# Fitting a minibinder to dihydroneopterin aldolase

How does a small protein hold on to a surface that is already comfortable in water? This site on dihydroneopterin aldolase from Burkholderiales is rich in charged groups, amides and hydroxyls, with nonpolar side chains scattered among them. Covering a polar group strips away its water, a cost that a binder must repay with hydrogen bonds, salt bridges or close packing.

Target sequence, which may be one domain of the enzyme: MFTTRGTQILNLTGLRFDANLGILEHEKNAPQPIQVDAELNLGAQPLQPRDDDITHVLDYRKVRQIIITECTAEHANLLESLIGKLAHRLMQLPGVLGVRVKIAKLEIFDDCEVAIRVETGQW

Starting minibinder, 68 residues: MNEEEREEIKRRILRQAQNFLSGFENGLMSAEEVRRAAEKMFERLKGRGFDEFLEELREELERALRRR

Predicted starting complex, target first:
């Protein structure tokens, strides 16, 4: 009996919250809503794990809180700076081989969102 | 600025403070880091019509930080 393995990627999609971001006067005066999407490459994992035990997996509740705290603890002037800091922090999590992150400003314009996406590590 | 816009700004400020406290409760921010982050937020909003709200929020934050 062969154990089949596959690349496991943890996704947090559509994480929305208010952040202190931007250089425009109205951006400096109040938090603005952003959306974060993150993919964490966890590498090869068994497709049929033998144990159903939460202690063997990366806790997505912790990942969610890290994203919120990293994006809200200090004001960031540039979206590019914020996303770089966030990607770096997520790469420090145990077992994470690669990170893809997108951050979008949801209310900067009436007719579009402004976002940046980064990819780092192994994919 | 109308009443709806003002209330939305207050809600966003409150959610931000709750995010700081969640960071503290999860060991991601120290109490001093929360205080610094909150004060930076308050300073940006000082004198813009939210001062009473911000003072009440400051007091609530201190109570929450002391409970731990």
């Amino acid at each position: 009996m062969f154990t089949t393995r596959g690349t496991q990627i943890l996704n947090l999609t559509g994480l929305r919250f208010d952040a202190n971001l931007g250089i425009l006067e109205h951006e400096k005066n109040a938090p603005q809503p952003i959306q974060v999407d993150a993919e964490l490459n966890l590498g090869a994992q068994p497709l049929q794990p033998r144990d159903d035990d939460i202690t063997h997996v990366l806790d997505y509740r912790k990942v969610r809180q890290i994203i919120i705290t990293e994006c809200t603890a200090e004001h960031a002037n540039l979206l590019e700076s914020l996303i770089g800091k966030l990607a770096h922090r997520l790469m420090q999590l145990p077992g994470v081989l690669g990170v893809r992150v997108k951050i979008a400003k949801l209310e900067i314009f009436d007719d579009c969102e402004v976002a940046i996406r980064v990819e780092t590590g192994q994919w | 600025m109308n009443e709806e816009e003002r209330e939305e700004i207050k809600r966003r400020i409150l959610r931000q403070a709750q995010n700081f406290l969640s960071g503290f409760e999860n060991g991601l921010m120290s109490a001093e880091e929360v205080r610094r982050a909150a004060e930076k937020m308050f300073e940006r909003l000082k004198g813009r019509g939210f001062d009473e709200f911000l003072e009440e929020l400051r007091e609530e934050l201190e109570r929450a930080l002391r409970r731990r």

Each round makes one or more substitutions in the best design so far and is judged against it. All structures and outcomes here are computed predictions, and none has been tested by experiment. Residues belong to the binder unless marked as the target's.

## Round 1

Problem: What does p.Asn26His do in the first helix?

Solution: The modelled interaction is essentially unchanged, so Asn26 stays. The starting design has no reliable placement on the target, and trading an amide for an imidazole ring does not supply one.

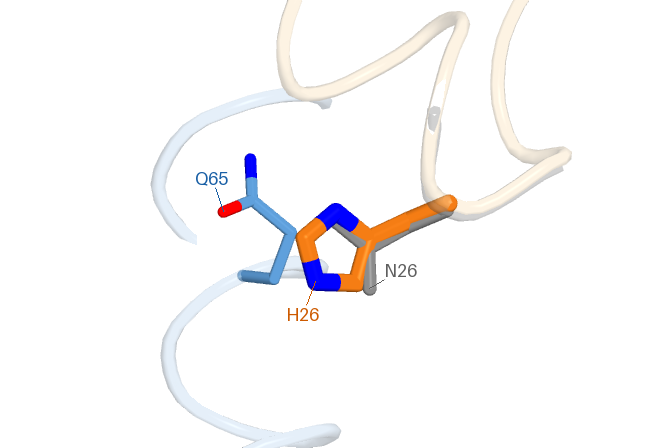
The p.Asn26His substitution, with the old side chain in gray, the new one in orange and target Gln65 in blue. Each close-up shows one of several predicted models, with close polar atoms joined by dashes; some don't hold up in repeat predictions, and the text doesn't count them.

## Round 2

Problem: Does p.Ser22Arg, about a turn earlier in that helix, make a difference?

Solution: It is predicted to be harmless but no help, and is not kept. Arginine adds reach and positive charge, yet the binder's position remains uncertain.

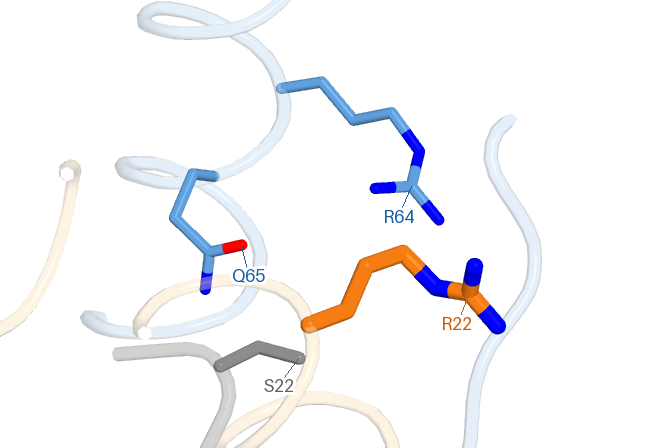
The p.Ser22Arg substitution beside target Arg64 and Gln65.

## Round 3

Problem: How do p.Arg15Val and p.Phe20Met in the first helix fare with p.Arg48Lys in a loop?

Solution: The set is computed to be unfavorable and is dropped. It removes a charge and an aromatic ring, but neither version docks convincingly, so contacts cannot explain the result.

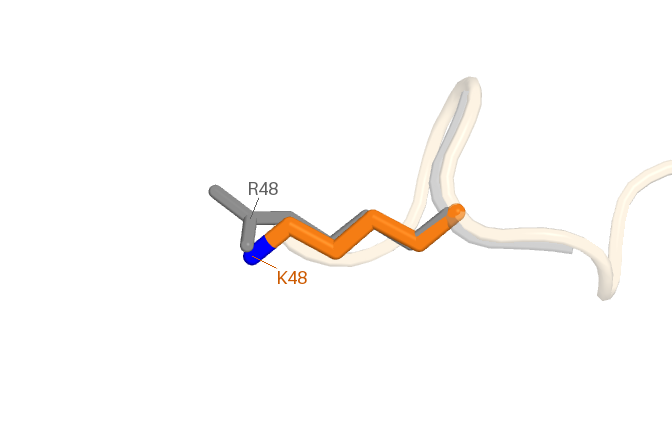
The p.Arg48Lys substitution, with the old binder laid onto the new pose and no target residue near enough to draw.

## Round 4

Problem: What comes of the loop substitutions p.Leu28Asn and p.Arg48Tyr, together with p.Arg44Gln in the second helix?

Solution: The modelled interaction gets weaker, and the starting design stands. Both arginines give way to neutral residues and a nonpolar side chain turns polar. Without a dependable pose, the cause stays open.

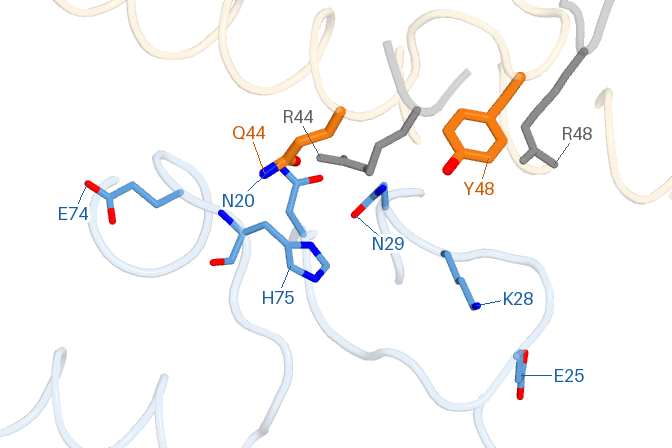
The p.Arg44Gln and p.Arg48Tyr substitutions near target Asn20, Glu25, Lys28, Asn29 and His75.

## Round 5

Problem: What if p.Arg12Glu and p.Leu21Ile in the first helix accompany p.Glu32Arg in the second?

Solution: The combination is predicted to be harmful and is set aside. It reverses charges and introduces a beta-branched side chain, which helices generally tolerate less well than leucine. There are still no trustworthy contacts to interpret.

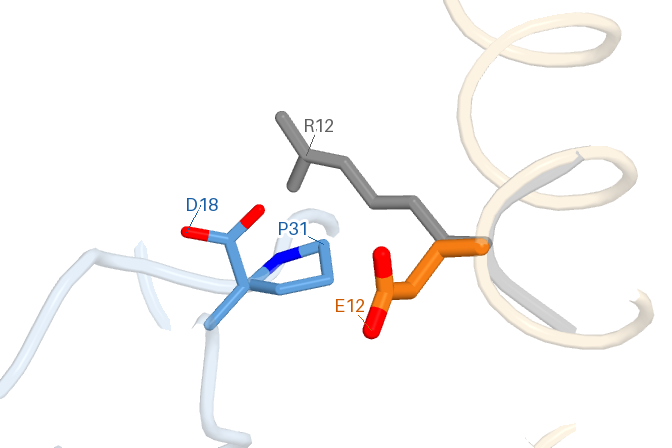
The p.Arg12Glu substitution near target Asp18 and Pro31, with the old binder laid onto the new pose.

## Round 6

Problem: What is the effect of p.Ile9His in the first helix and p.Met41Phe in the second?

Solution: The pair is computed to be favorable, and both enter the best design so far. A credible pose now appears. His9 rests on target Ala30, while Phe41 lies against target Asn20, Pro31 and Thr72 and makes a backbone hydrogen bond with that asparagine. Aromatic rings often pack well on proline, so Phe41 is a plausible anchor, although its effect cannot be separated from that of His9.

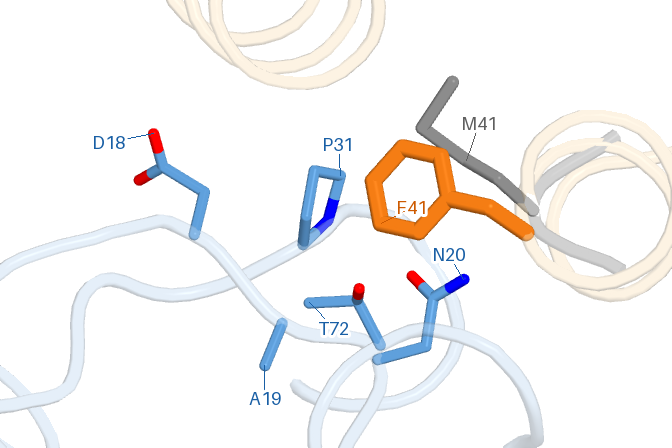
The p.Met41Phe substitution among target Asn20, Pro31 and Thr72, with the old binder laid onto the new pose.

## Round 7

Problem: How does the design respond to p.Gln16Lys and p.Phe20Leu in the first helix, plus p.Ala37Leu in the second?

Solution: The modelled interaction gets much weaker, and none is kept. Gln16 had been hydrogen bonded to target Thr72, with Phe20 grazing target Thr69 and Thr72 and Ala37 just reaching target Thr69 and Ala73. Now the pose becomes uncertain. The new charge or the extra bulk at position 37 may disturb this patch.

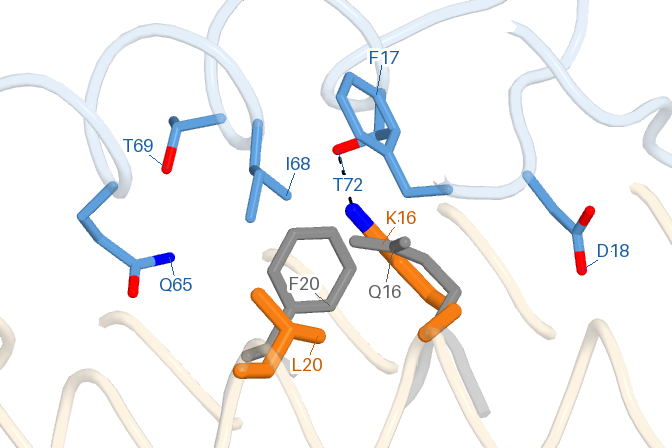
The p.Gln16Lys and p.Phe20Leu substitutions with target Asp18, Ile68, Thr69 and Thr72.

## Round 8

Problem: What does p.Phe20Trp do alone in the first helix?

Solution: It is predicted to be harmful, so Phe20 stays. Phenylalanine only brushes target Thr69 and Thr72, yet with tryptophan the binder loses its well-defined placement. The larger ring may be hard to accommodate in this particular sequence.

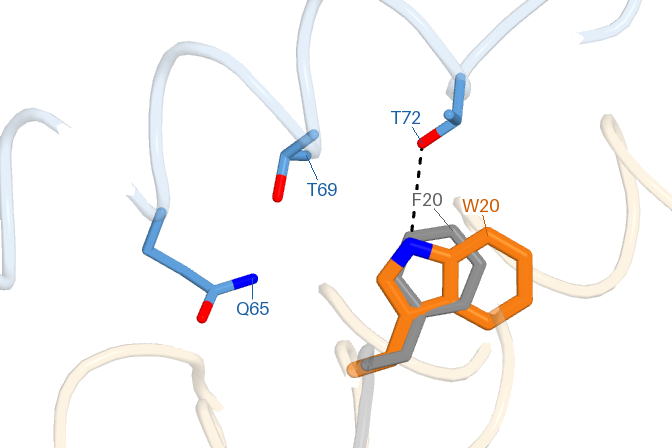
The p.Phe20Trp substitution beside target Gln65, Thr69 and Thr72.

## Round 9

Problem: What follows from p.Asn19Gln, which lengthens a first-helix side chain by one methylene?

Solution: The modelled interaction gets much stronger, and Gln19 is carried forward. Asn19 only skimmed target Phe17, Arg64 and Gln65, whereas Gln19 hydrogen bonds to target Gln65 and settles against target Ile68. The extra reach probably lets the same amide chemistry engage the surface. The gain comes even though Gln16 loses its hydrogen bond to target Thr72.

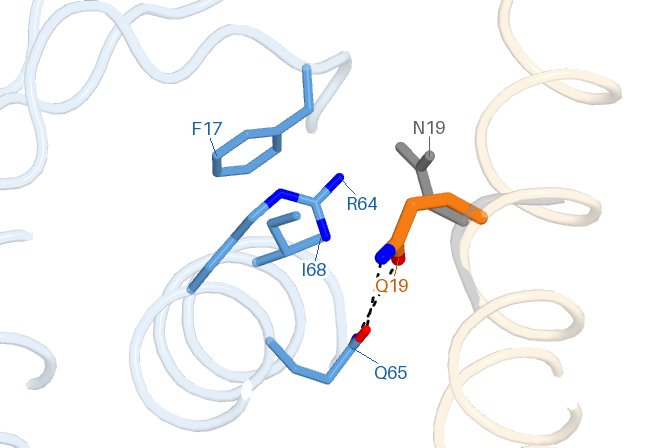
The p.Asn19Gln substitution with target Phe17, Arg64, Gln65 and Ile68.

## Round 10

Problem: What happens when p.Phe20Trp comes with p.Leu45Met in the second helix and p.Phe50Leu in a loop?

Solution: Together they are predicted to be helpful, and all three are kept. Trp20 leans on target Thr72 and hydrogen bonds to it, as an indole NH can and a phenyl ring cannot. Met45 meets target Asn29, where leucine had touched target Ala30 and Pro31. Leu50 makes no lasting contact, giving up phenylalanine's faint one with target Asn29.

Elsewhere, Gln16 gains a hydrogen bond to target Asn20 and Ala37 packs against target Ala73, while Gln19 loses its bond to target Gln65. Since tryptophan was unfavorable in round 8, either its value depends on context, perhaps on Gln19, or its companions outweigh its cost.

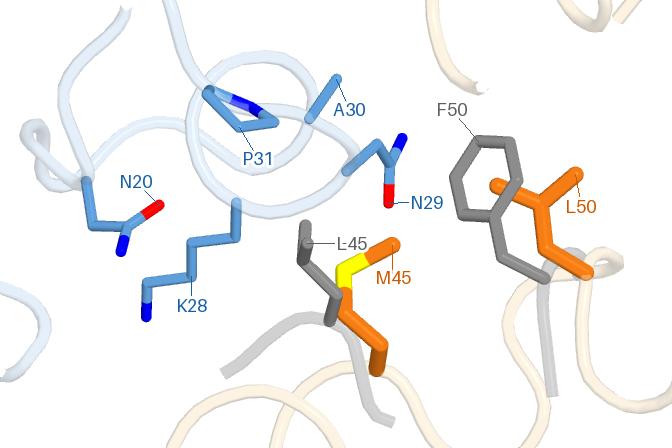
The p.Leu45Met and p.Phe50Leu substitutions near target Asn29, Ala30 and Pro31.

## Round 11

Problem: How do p.Arg12Leu and p.Ile13Arg in the first helix fare with p.Lys40Phe in the second?

Solution: They are computed to be strongly unfavorable and are discarded. Arg12 had formed a salt bridge with target Glu107 and a hydrogen bond to the backbone of target Pro31. Ile13 had covered that proline, and Lys40 had paired with target Glu74. The variant has no reliable pose, plausibly because it removes charges facing acids and adds one at a nonpolar contact.

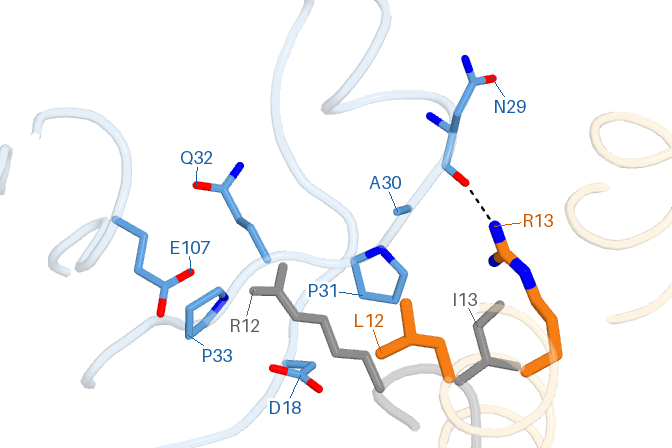
The p.Arg12Leu and p.Ile13Arg substitutions with target Asp18, Pro31 and Glu107.

## Round 12

Problem: What does p.Gln16Ile do alongside the reversions p.Gln19Asn and p.Trp20Phe, all in the first helix?

Solution: The modelled interaction gets far weaker, leaving the best design so far unchanged. Ile16 still touches target Pro31 and Thr72 but lacks glutamine's hydrogen bond to target Asn20. Asn19 stays on target Ile68, and Phe20 spreads over target Thr69, Thr72 and Ala73 without tryptophan's hydrogen bond. Arg44 also loses its bonds to target His75 and the backbone of target Lys28. These losses seem to outweigh gains such as a salt bridge between Arg12 and target Asp18.

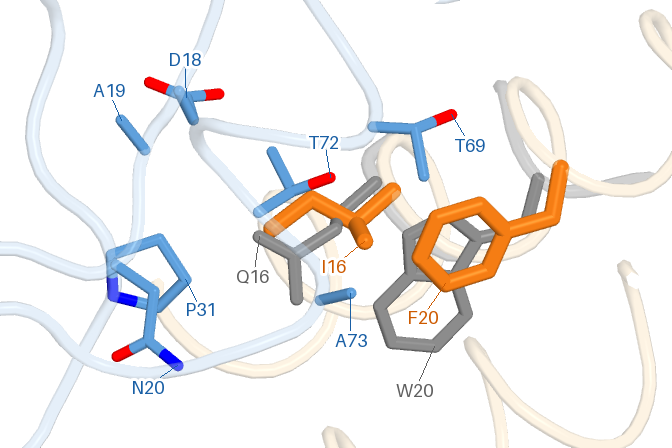
The p.Gln16Ile and p.Trp20Phe substitutions near target Asn20, Pro31, Thr69, Thr72 and Ala73.

## Round 13

Problem: What results from p.Phe41Trp in the second helix, with p.Met29Trp and p.Arg48Tyr in the loops?

Solution: The set is predicted to be very harmful and is rejected. Before, Phe41 sat on target Asn20 and Pro31, Met29 lightly touched target Gln65 and Thr69, and Arg48 made a salt bridge with target Glu25 and a hydrogen bond to target Asn29. Afterward, the binder cannot be placed with confidence. Crowding by the indoles and loss of the charge pair are both possible causes.

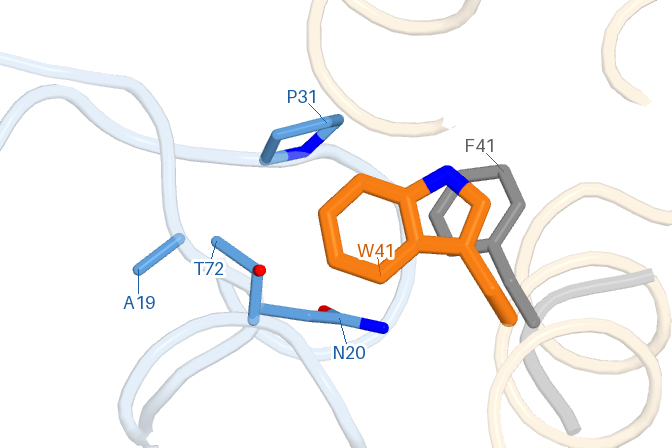
The p.Phe41Trp substitution among target Ala19, Asn20, Pro31 and Thr72.

## Round 14

Problem: What is the effect of p.Gln16Met in the first helix, with p.Asn2Ser and p.Leu28Phe in loops?

Solution: The trio is computed to be favorable and joins the best design so far. Met16 trades the hydrogen bond to target Asn20 for packing there, and keeps target Pro31 and Thr72. Its flexible, unbranched chain may mold to this patch. Phe28 lies on target Arg61, Lys62 and Gln65, as leucine did, perhaps covering more of their carbon stems, and neighboring Met29 now rests on target Thr69. Position 2 has no persistent contact in either form. No substitution can take sole credit.

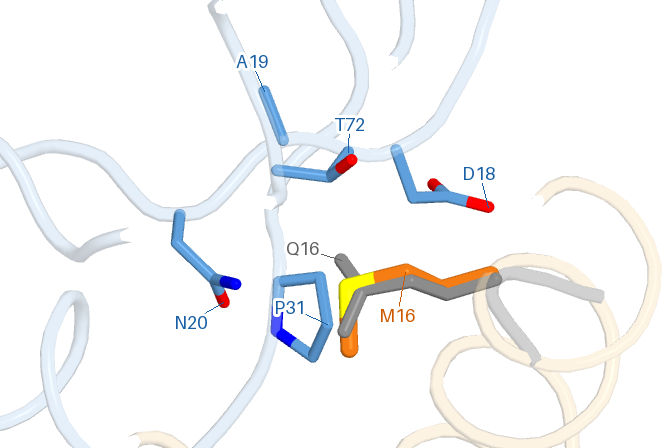
The p.Gln16Met substitution with target Asn20, Pro31 and Thr72.

## Round 15

Problem: What if p.Gln19Leu in the first helix, p.Phe28Trp in the loop and p.Lys40Ile in the second helix are combined?

Solution: The modelled interaction weakens sharply, so none is retained. Leu19 still meets target Ile68, and Trp28 adds target Asp59 to the loop's contacts. Ile40 touches target Asn20 and Glu74 but cannot replace lysine's salt bridge to the latter. The pose also shifts: His9 leaves target Asn29 and Ala30, and Arg12 loses its bond to the backbone of target Pro31. New contacts form elsewhere but apparently do not compensate.

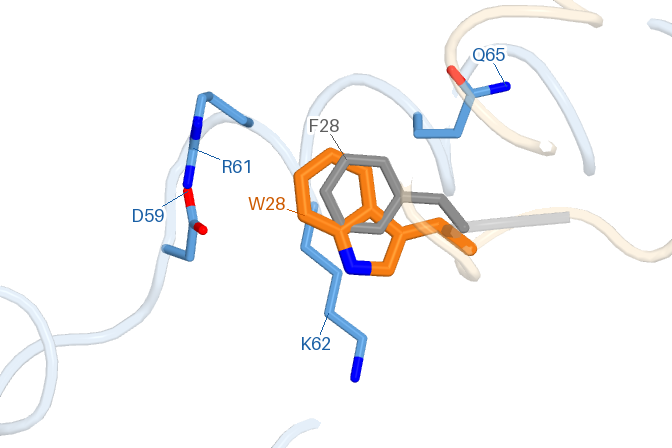
The p.Phe28Trp substitution beside target Asp59, Arg61, Lys62 and Gln65.

## Round 16

Problem: How do p.Met16Ile and p.Trp20Phe in the first helix fare with p.Arg48Lys in a loop?

Solution: They are computed to be highly unfavorable and are not adopted. Ile16 keeps target Pro31 and Thr72 but no longer reaches target Asn20. Phe20 contacts target Thr69, Thr72 and Ala73 without the indole's hydrogen bond. Lys48 lies against target Lys28 and Asn29, lacking arginine's salt bridge to target Glu25 and hydrogen bond to target Asn29. Arg44 also loses its bond to target Asn20. As in round 12, added packing appears to be a poor exchange for these polar contacts.

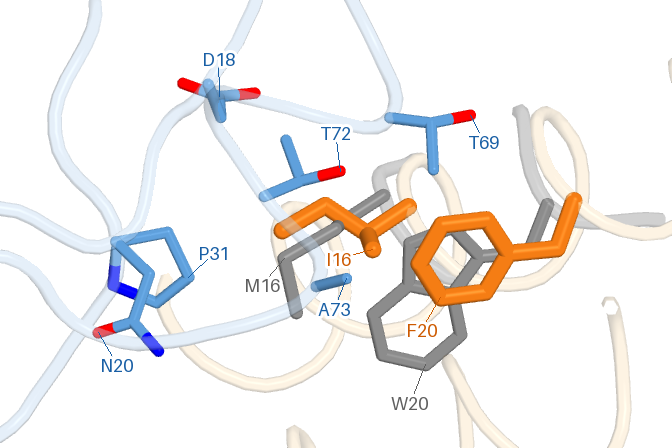
The p.Met16Ile and p.Trp20Phe substitutions with target Asn20, Pro31, Thr69, Thr72 and Ala73.

## What this target wants

The best design overall comes from round 14. It carries p.Asn2Ser, p.Ile9His, p.Gln16Met, p.Asn19Gln, p.Phe20Trp, p.Leu28Phe, p.Met41Phe, p.Leu45Met and p.Phe50Leu. Its modelled interaction is far stronger than the starting design's, and its interface is predicted with confidence.

Final sequence: MSEEEREEHKRRILRMAQQWLSGFENGFMSAEEVRRAAEKFFERMKGRGLDEFLEELREELERALRRR

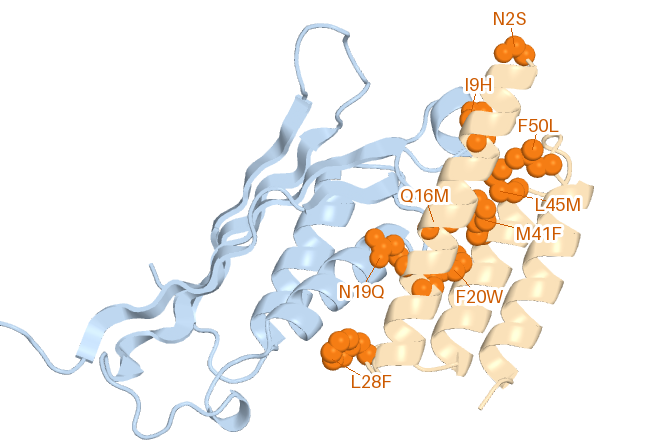
The whole final complex, with the target in pale blue, the binder in pale orange and side chains that differ from the start as orange spheres.

The predictions favor a nonpolar center over target Asn20, Pro31 and Thr72, built from phenylalanine at binder position 41, a long unbranched side chain such as methionine at 16, and Ile13. Beside it, they favor glutamine at 19 against target Ile68, the only gain traced to a single substitution. Trp20 offers a hydrogen bond to target Thr72, though it was unfavorable when introduced alone. His9 and Met45 cover target Asn29, Phe28 and Met29 lie along the target helix, and small Ala37 fits against target Ala73.

Around that center, the favored design pairs positive side chains with acids: Arg12 with target Glu107, Arg15 with target Asp18, Lys40 with target Glu74 and Arg48 with target Glu25. Arg44 adds hydrogen bonds to target Asn20, His75 and the Lys28 backbone.

The warnings come from grouped substitutions, so they are less certain for any one position. The predictions disfavor designs that strip out those charges, put isoleucine or lysine at 16, or enlarge positions 28, 29 or 41 to tryptophan.